The starting design was a helical minibinder of 94 residues, modelled against Selenoprotein O from Arachnia propionica. The target sequence may represent one domain of that protein.

Target: MSTAMHFPDDIRRILSGAGWSPNRRVDASAWEAVAAAEEWEVVKPARSFLSRFAGLTITWPAPDGSDREVLLGIGRELEDPSRYEEVVGARLTPVGLGFNRHHTFFIGADGAMYGAFDGDLVRWGTDTVAGLTVVLRNGRPVPLAGF

Starting design: RRELSEEERREREEYERERREKRRIRDELIRILVEKLRRRGDPEALRAQSRASFSMIRRFVPDAWAFFRMVDEVYERGLDPEESIDRFMRKHGM

Co-folded model of the target and the binder:
Amino acid sequence: MSTAMHFPDDIRRILSGAGWSPNRRVDASAWEAVAAAEEWEVVKPARSFLSRFAGLTITWPAPDGSDREVLLGIGRELEDPSRYEEVVGARLTPVGLGFNRHHTFFIGADGAMYGAFDGDLVRWGTDTVAGLTVVLRNGRPVPLAGF
Amino acid sequence: RRELSEEERREREEYERERREKRRIRDELIRILVEKLRRRGDPEALRAQSRASFSMIRRFVPDAWAFFRMVDEVYERGLDPEESIDRFMRKHGM
């Protein structure tokens, strides 16, 4: 990769606390095998993301004293992407969970980060750096399907 | 989709039932929240549709993570939805 991922300092600190570093590389084959068993396509940007982030549990404090949590990787409990692919117009790979496991994160073939729960689809960012930054800052995503 | 073993099928069905019930609770909680904000004259709540959505939760709730935690507590403990919203609103300065 000719361009390193650049996270803001506050986000880098959260990621480092979870065990992430810019040089992190993991063999994503186990997570990709789960995707294959579920017949989920692993798009190229998602494969790149998984090689850096899969297996991480990212935890950081909320103002009310509880912990916020994001789990990254592919598991069978992730939401099936097929109905959201029609709305987005691109293939999607489920890559994680947030919001007490109520929300599935996706990465699209377009490189963007999306998320959904039970028919409500949002875009978190135009790339994974932007998307994770919004998520970890408790920011607002862009709604795509307002049902 | 590959065929699942009998155990895997039962586990998926159980997970899906839990998710559907949590969805019903979530929808009820957001309806109660929006109605209470409407009674206070919140201009965004006055314009809002009654249908719950993730985007509506993010719009009205200062900490969506805490909101989804409340959904889980209502489900797990059988809490009263209206009392839960009142407590949530007090705790989060709403």
């Amino acid at each position: 990769m000719s361009t390193a991922m650049h996270f803001p300092d506050d986000i880098r600190r959260i990621l480092s606390g979870a065990g992430w570093s810019p040089n992190r590389r993991v063999d994503a084959s186990a997570w990709e095998a789960v995707a294959a068993a579920e017949e989920w396509e692993v798009v190229k940007p998602a494969r790149s993301f998984l090689s850096r982030f899969a297996g991480l549990t990212i935890t950081w404090p909320a103002p009310d004293g509880s912990d916020r949590e994001v789990l990254l990787g592919i598991g069978r409990e992730l939401e099936d992407p097929s109905r959201y692919e029609e709305v987005v117009g691109a293939r999607l790979t489920p890559v994680g969970l947030g919001f007490n496991r109520h929300h599935t994160f996706f990465i699209g073939a377009d490189g963007a980060m999306y998320g959904a729960f039970d028919g409500d689809l949002v875009r978190w960012g135009t790339d994974t750096v932007a998307g994770l930054t919004v998520v970890l800052r408790n920011g607002r995503p862009v709604p795509l399907a307002g049902f | 989709r590959r065929e699942l073993s009998e155990e895997e099928r039962r586990e998926r069905e159980e997970y899906e039932r839990e998710r559907r019930e949590k969805r019903r609770i979530r929808d009820e909680l957001i309806r109660i929240l929006v109605e209470k904000l409407r009674r206070r004259g919140d201009p965004e709540a006055l314009r809002a549709q009654s249908r719950a959505s993730f985007s509506m939760i993010r719009r009205f709730v200062p900490d969506a993570w805490a909101f989804f935690r409340m959904v889980d507590e209502v489900y797990e403990r059988g809490l009263d939805p209206e009392e839960s919203i009142d407590r949530f609103m007090r705790k989060h300065g709403m």

The binder's first helix and the loop before it ran along the target's E38, R76, E77 and D118, mostly through salt bridges. From helices 3 and 4, the binder's F54, W65 and F68 packed around the target's F99, with polar contacts alongside.

All structures and outcomes here were computed by a model, and none was tested in the laboratory. Each candidate carried one swap in the binder and was compared with the parent, the best design up to that point.

## Candidate 1: R69N

In helix 4, R69 formed a salt bridge with the target's D64 and hydrogen bonds to its S66 and D67 backbone. With asparagine there, the modelled interface deteriorated. N69 bonded to the target's N100 instead, and the binder's W65 lost a hydrogen bond to target N138. The short, neutral amide probably could not replace arginine's reach and charge.

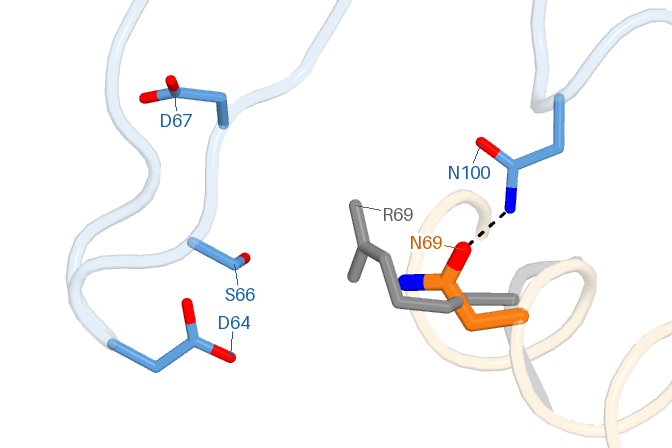
R69N beside target D64, S66, D67 and N100, with the old side chain gray, the new one orange and the target's residues blue. In every panel, a dashed line is a polar contact in that particular model; a bond that most other predictions lack is treated as absent in the text.

## Candidate 2: R23H

R23, in helix 1, lay against the target's D118. The histidine candidate scored below the parent. The model could not place it confidently, so a poor fit for the rigid ring is only a guess.

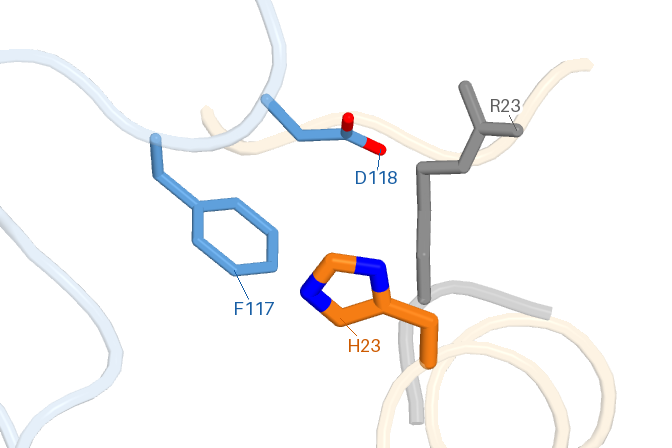
R23H with target F117 and D118.

## Candidate 3: D72T

From helix 4, D72 made hydrogen bonds to the target's N100 and H102. Threonine was far inferior by the score and left the binder's position uncertain. Its branching close to the backbone may have suited the helix, or this polar site, poorly.

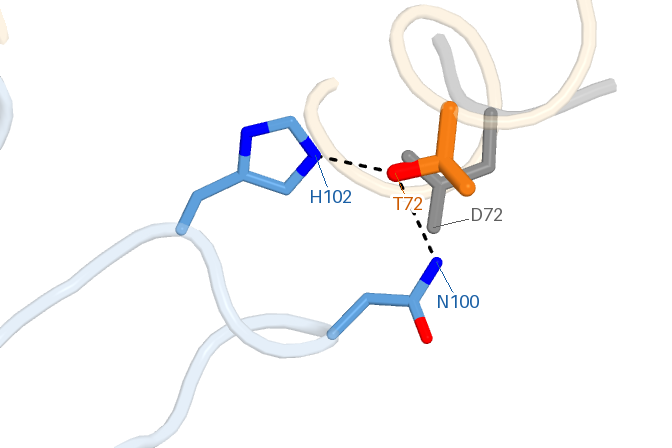
D72T with target N100 and H102.

## Candidate 4: R1F

R1, in the opening loop, formed salt bridges with the target's E38 and D80 and a backbone hydrogen bond to its E39. The modelled interface deteriorated sharply with phenylalanine, and no reliable pose emerged. An uncharged ring presumably had little to offer this acidic patch.

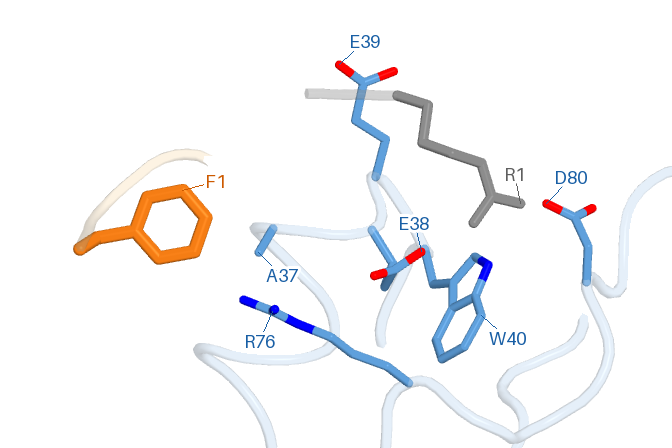
R1F laid onto the parent's pose, near target E38, E39 and D80.

## Candidate 5: R19F

R19 reached from helix 1 to pair with the target's D118. Phenylalanine scored far below the parent, with no dependable placement. Losing the salt bridge and putting a hydrophobic ring near a carboxylate may both have hurt.

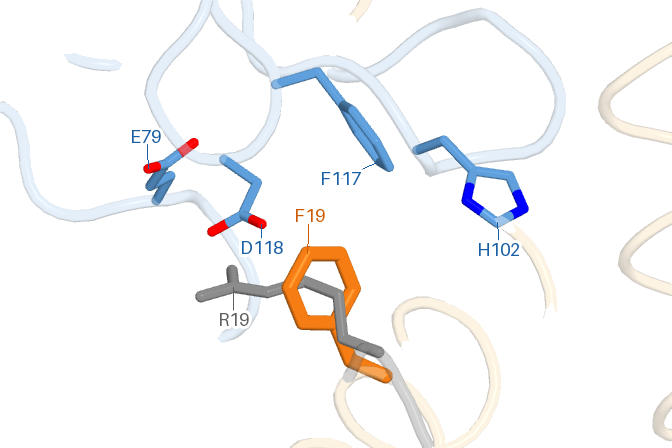
R19F with target E79, H102, F117 and D118.

## Candidate 6: R26E

Further along helix 1, R26 rested on the target's F117 and formed a salt bridge with its D118. Reversing the charge gave a candidate far inferior by the score. Its pose was unresolved, but repulsion between glutamate and that aspartate is a likely cause.

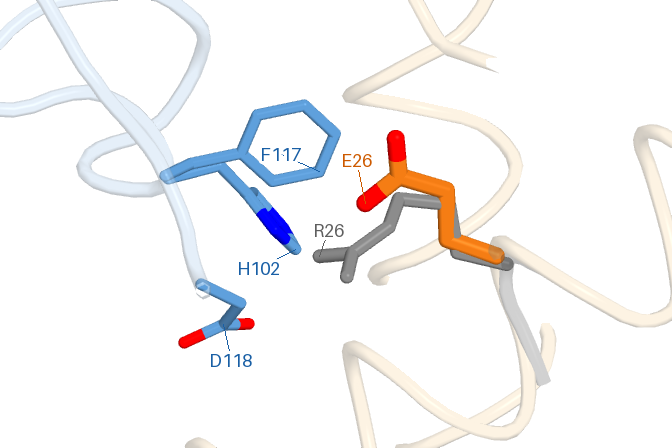
R26E laid onto the parent's pose, with target H102, F117 and D118.

## Candidate 7: D72K

Lysine replaced the helix 4 aspartate that bonded to the target's N100 and H102. The modelled interface deteriorated greatly, and the model found no convincing arrangement. A long, positive side chain probably could not make such close-range hydrogen bonds.

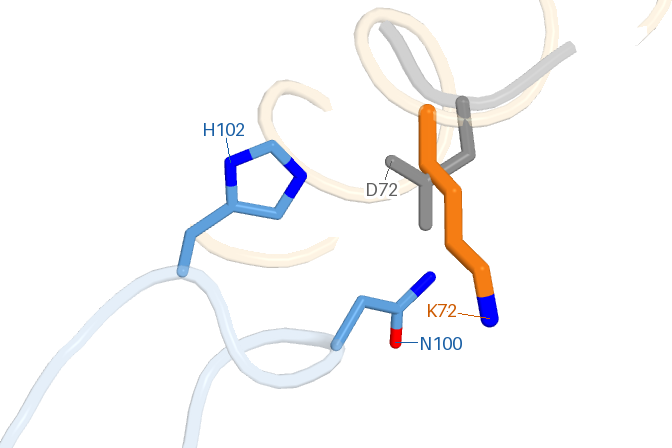
D72K laid onto the parent's pose, with target N100 and H102.

## Candidate 8: F68V

F68, in helix 4, nestled among the target's F99, H102 and F117. The valine candidate scored far below the parent and could not be positioned with confidence. Valine is also hydrophobic, but was probably too small to span the three rings.

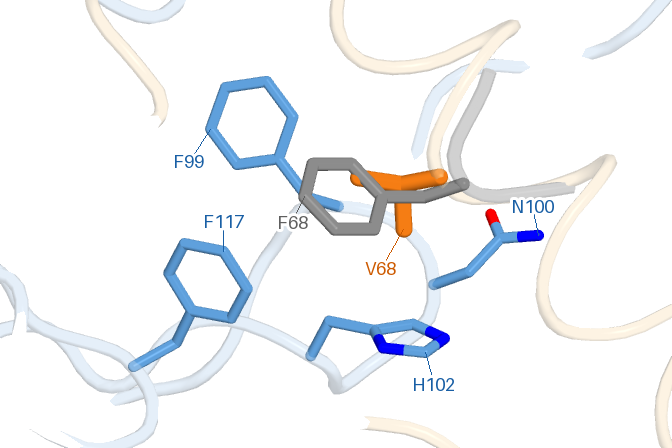
F68V laid onto the parent's pose, with target F99, N100, H102 and F117.

## Candidate 9: R58H

In helix 3, R58 made hydrogen bonds to the target's N138 and G139, and its backbone bonded to target R140. With histidine the modelled interface improved, and this candidate became the parent.

H58 kept the backbone bond and packed against the target's F99 and P141. Its bonds to target N138 and G139 disappeared, as did the one from the binder's P62 to target N138. Seating a compact ring on nonpolar surface apparently outweighed those losses.

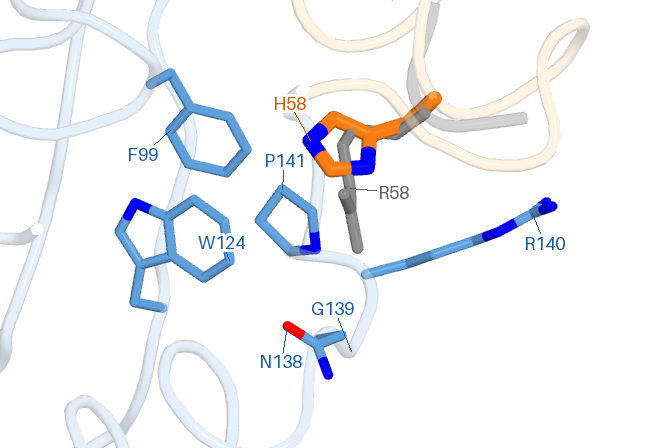
R58H with target F99, N138, G139, R140 and P141.

## Candidate 10: E8D

E8, early in helix 1, only grazed the target's R76 in this parent. Aspartate scored about level, so the swap was not kept. D8 did pack against that arginine and form a salt bridge, but an ion pair at the edge of the site may add little.

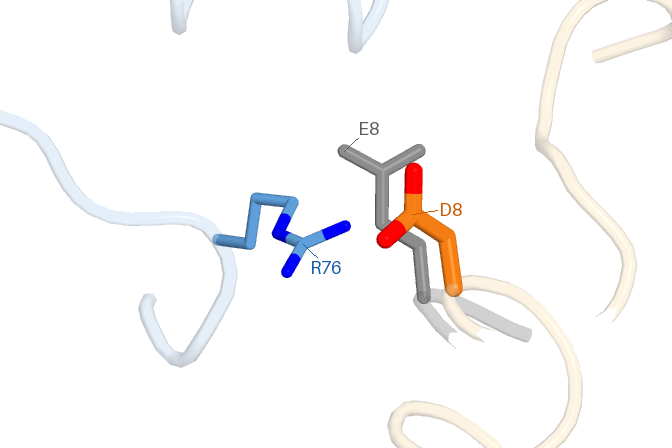
E8D with target R76.

## Candidate 11: R23V

In helix 1, R23 now had both packing and a salt bridge with the target's D118. Valine left the modelled interface essentially unchanged, and the parent stayed. V23 packed on the target's F117 and D118, while the binder's S53 and S55 gained hydrogen bonds to target D120. The charge therefore seemed dispensable, and histidine's earlier result may have reflected shape, though it came from a different parent.

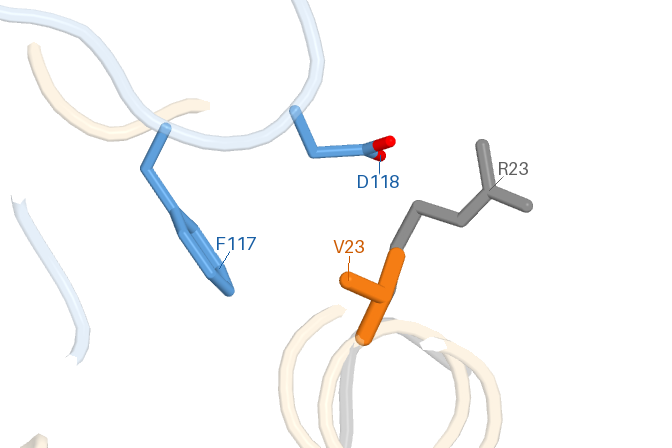
R23V with target F117 and D118.

## Candidate 12: Q49A

Q49, in the loop before helix 3, had no consistent contact with the target. The alanine candidate was superior by the score and became the parent.

A49 made no consistent contact either. Elsewhere, the binder's H58 gained packing on target F117, its R26 traded packing on that residue for a hydrogen bond to the backbone, and its F54 lost contact with target F99 and H103. These mixed changes do not explain the gain.

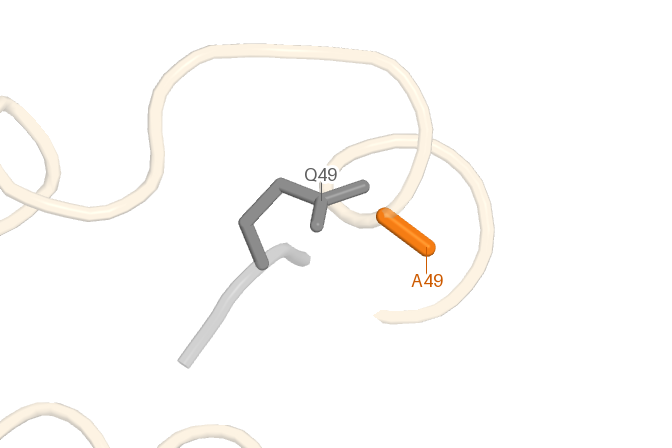
Q49A, with no target residue close enough to be drawn.

## Candidate 13: A52N

A52, in the same loop, also lacked a lasting contact with the target. Asparagine scored above the parent and was carried forward.

N52 packed against the target's D120 and P143 and made hydrogen bonds to the backbone of its L121 and A145. The pose shifted, giving the binder's R19 a salt bridge to target E79 and bringing its R26 onto target H102. An amide can both donate and accept hydrogen bonds, which probably let it anchor the loop to the target's strands.

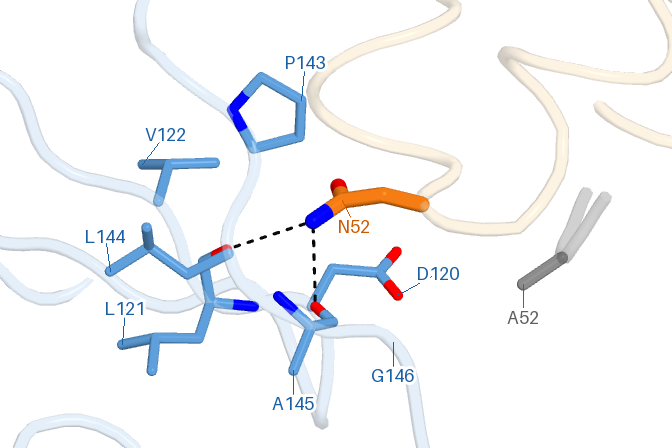
A52N with the old binder laid onto the new pose, near target D120, L121, P143 and A145.

## Candidate 14: D72S

In helix 4, D72 still bonded to the target's N100 and H102. With serine the modelled interface improved, making this the new parent.

S72 kept only the bond to target H102. In helix 1, E8 and Y15 gained packing on target R76 and R19 on target E79, while R23 lost its salt bridge to target D118 and R26 left target H102. Taken with threonine and lysine, this suggests the site needed a small, unbranched polar group, charged or not. Those swaps were made in an earlier parent, however, so the pose may also have mattered.

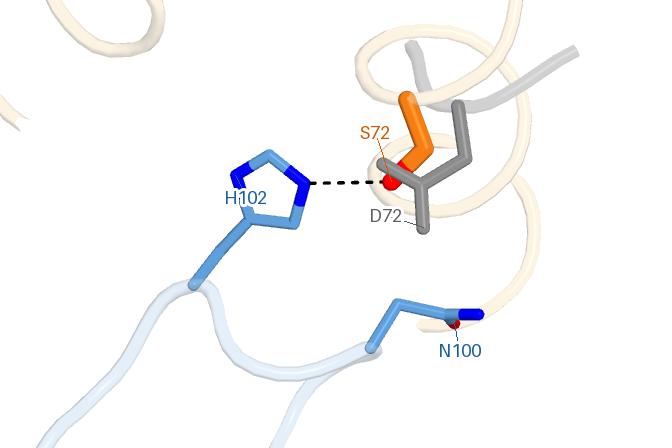
D72S with target N100 and H102.

## Candidate 15: E11L

E11, in helix 1, formed a salt bridge with the target's R76. Leucine was about equal by the score and was not adopted. L11 hardly reached the arginine, and the binder's E8 stopped packing on it, suggesting that these peripheral contacts counted for little.

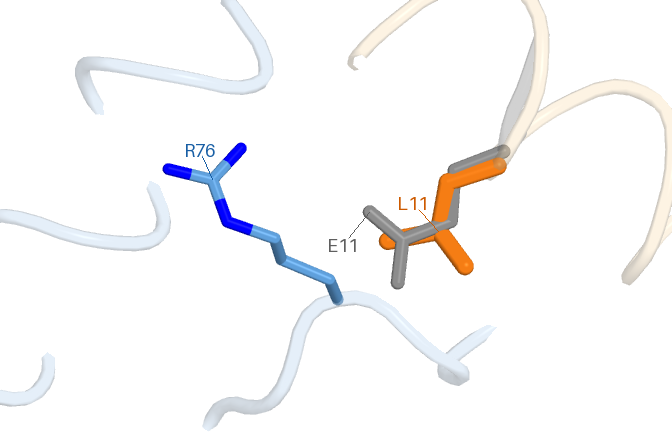
E11L with target R76.

## Candidate 16: F54Y

F54, in helix 3, was enclosed by the target's F99, H103, D120, V122, W124 and P141, with a backbone hydrogen bond to that D120. Tyrosine scored far below the parent.

Y54 held no stable contact with the target, and the binder's R19 lost its salt bridge to target E79. The snug, largely nonpolar pocket probably had no room or partner for the added hydroxyl.

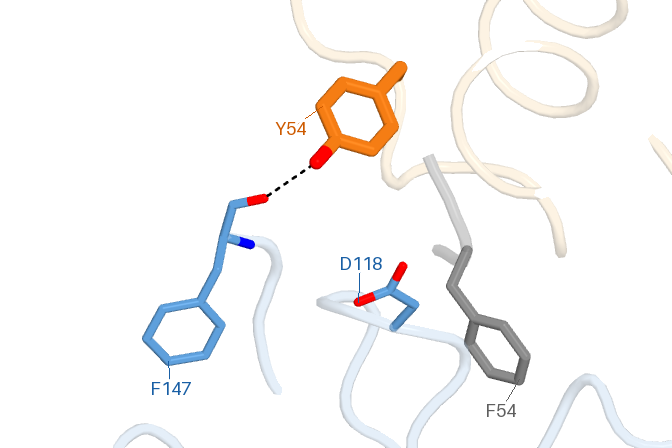
F54Y with the old binder laid onto the new pose, near target D118 and F147.

## Candidate 17: E11S

Serine replaced the helix 1 glutamate that paired with the target's R76. The candidate scored about the same as the parent, which was retained. S11 made a hydrogen bond to the arginine, and the binder's E8 again lost its packing there. As with leucine, the charge appeared unnecessary.

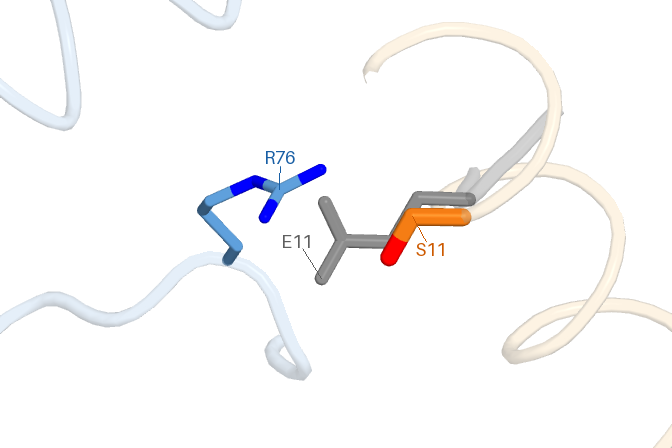
E11S with target R76.

## The best design and what the target wants

The best design was candidate 14, carrying Q49A/A52N/R58H/D72S. It scored far above the starting design, and its interface was predicted with confidence.

Final design: RRELSEEERREREEYERERREKRRIRDELIRILVEKLRRRGDPEALRAASRNSFSMIHRFVPDAWAFFRMVSEVYERGLDPEESIDRFMRKHGM

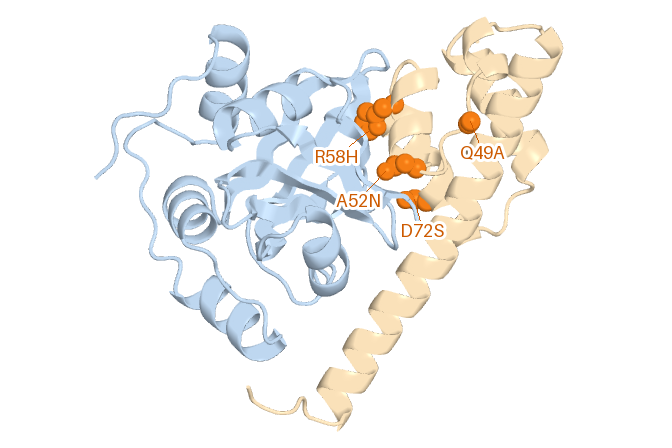
The whole final complex, with the target pale blue, the binder pale orange and the side chains that differ from the start as orange spheres.

The predictions favor an aromatic core around the target's F99. The binder needed phenylalanine's fit at 54 and 68, where tyrosine and valine respectively were very costly, and gained from a histidine ring at 58. Its W65 also packed extensively there but was never varied.

Around that core, they favor compact polar side chains on the binder: asparagine at 52 to bond to the target's backbone, and serine at 72, facing target H102, rather than threonine or lysine. Alanine was preferred at 49, for unclear reasons.

Toward the target's acidic patches, they favor keeping the binder's arginines at 1, 19, 26 and 69, although each was tested with only one swap, in the starting design. The swaps to avoid were an aromatic ring at 1 or 19, an acid at 26 and a short amide at 69. Binder position 23 tolerated valine but not histidine, while positions 8 and 11, facing target R76, were indifferent to the swaps tried.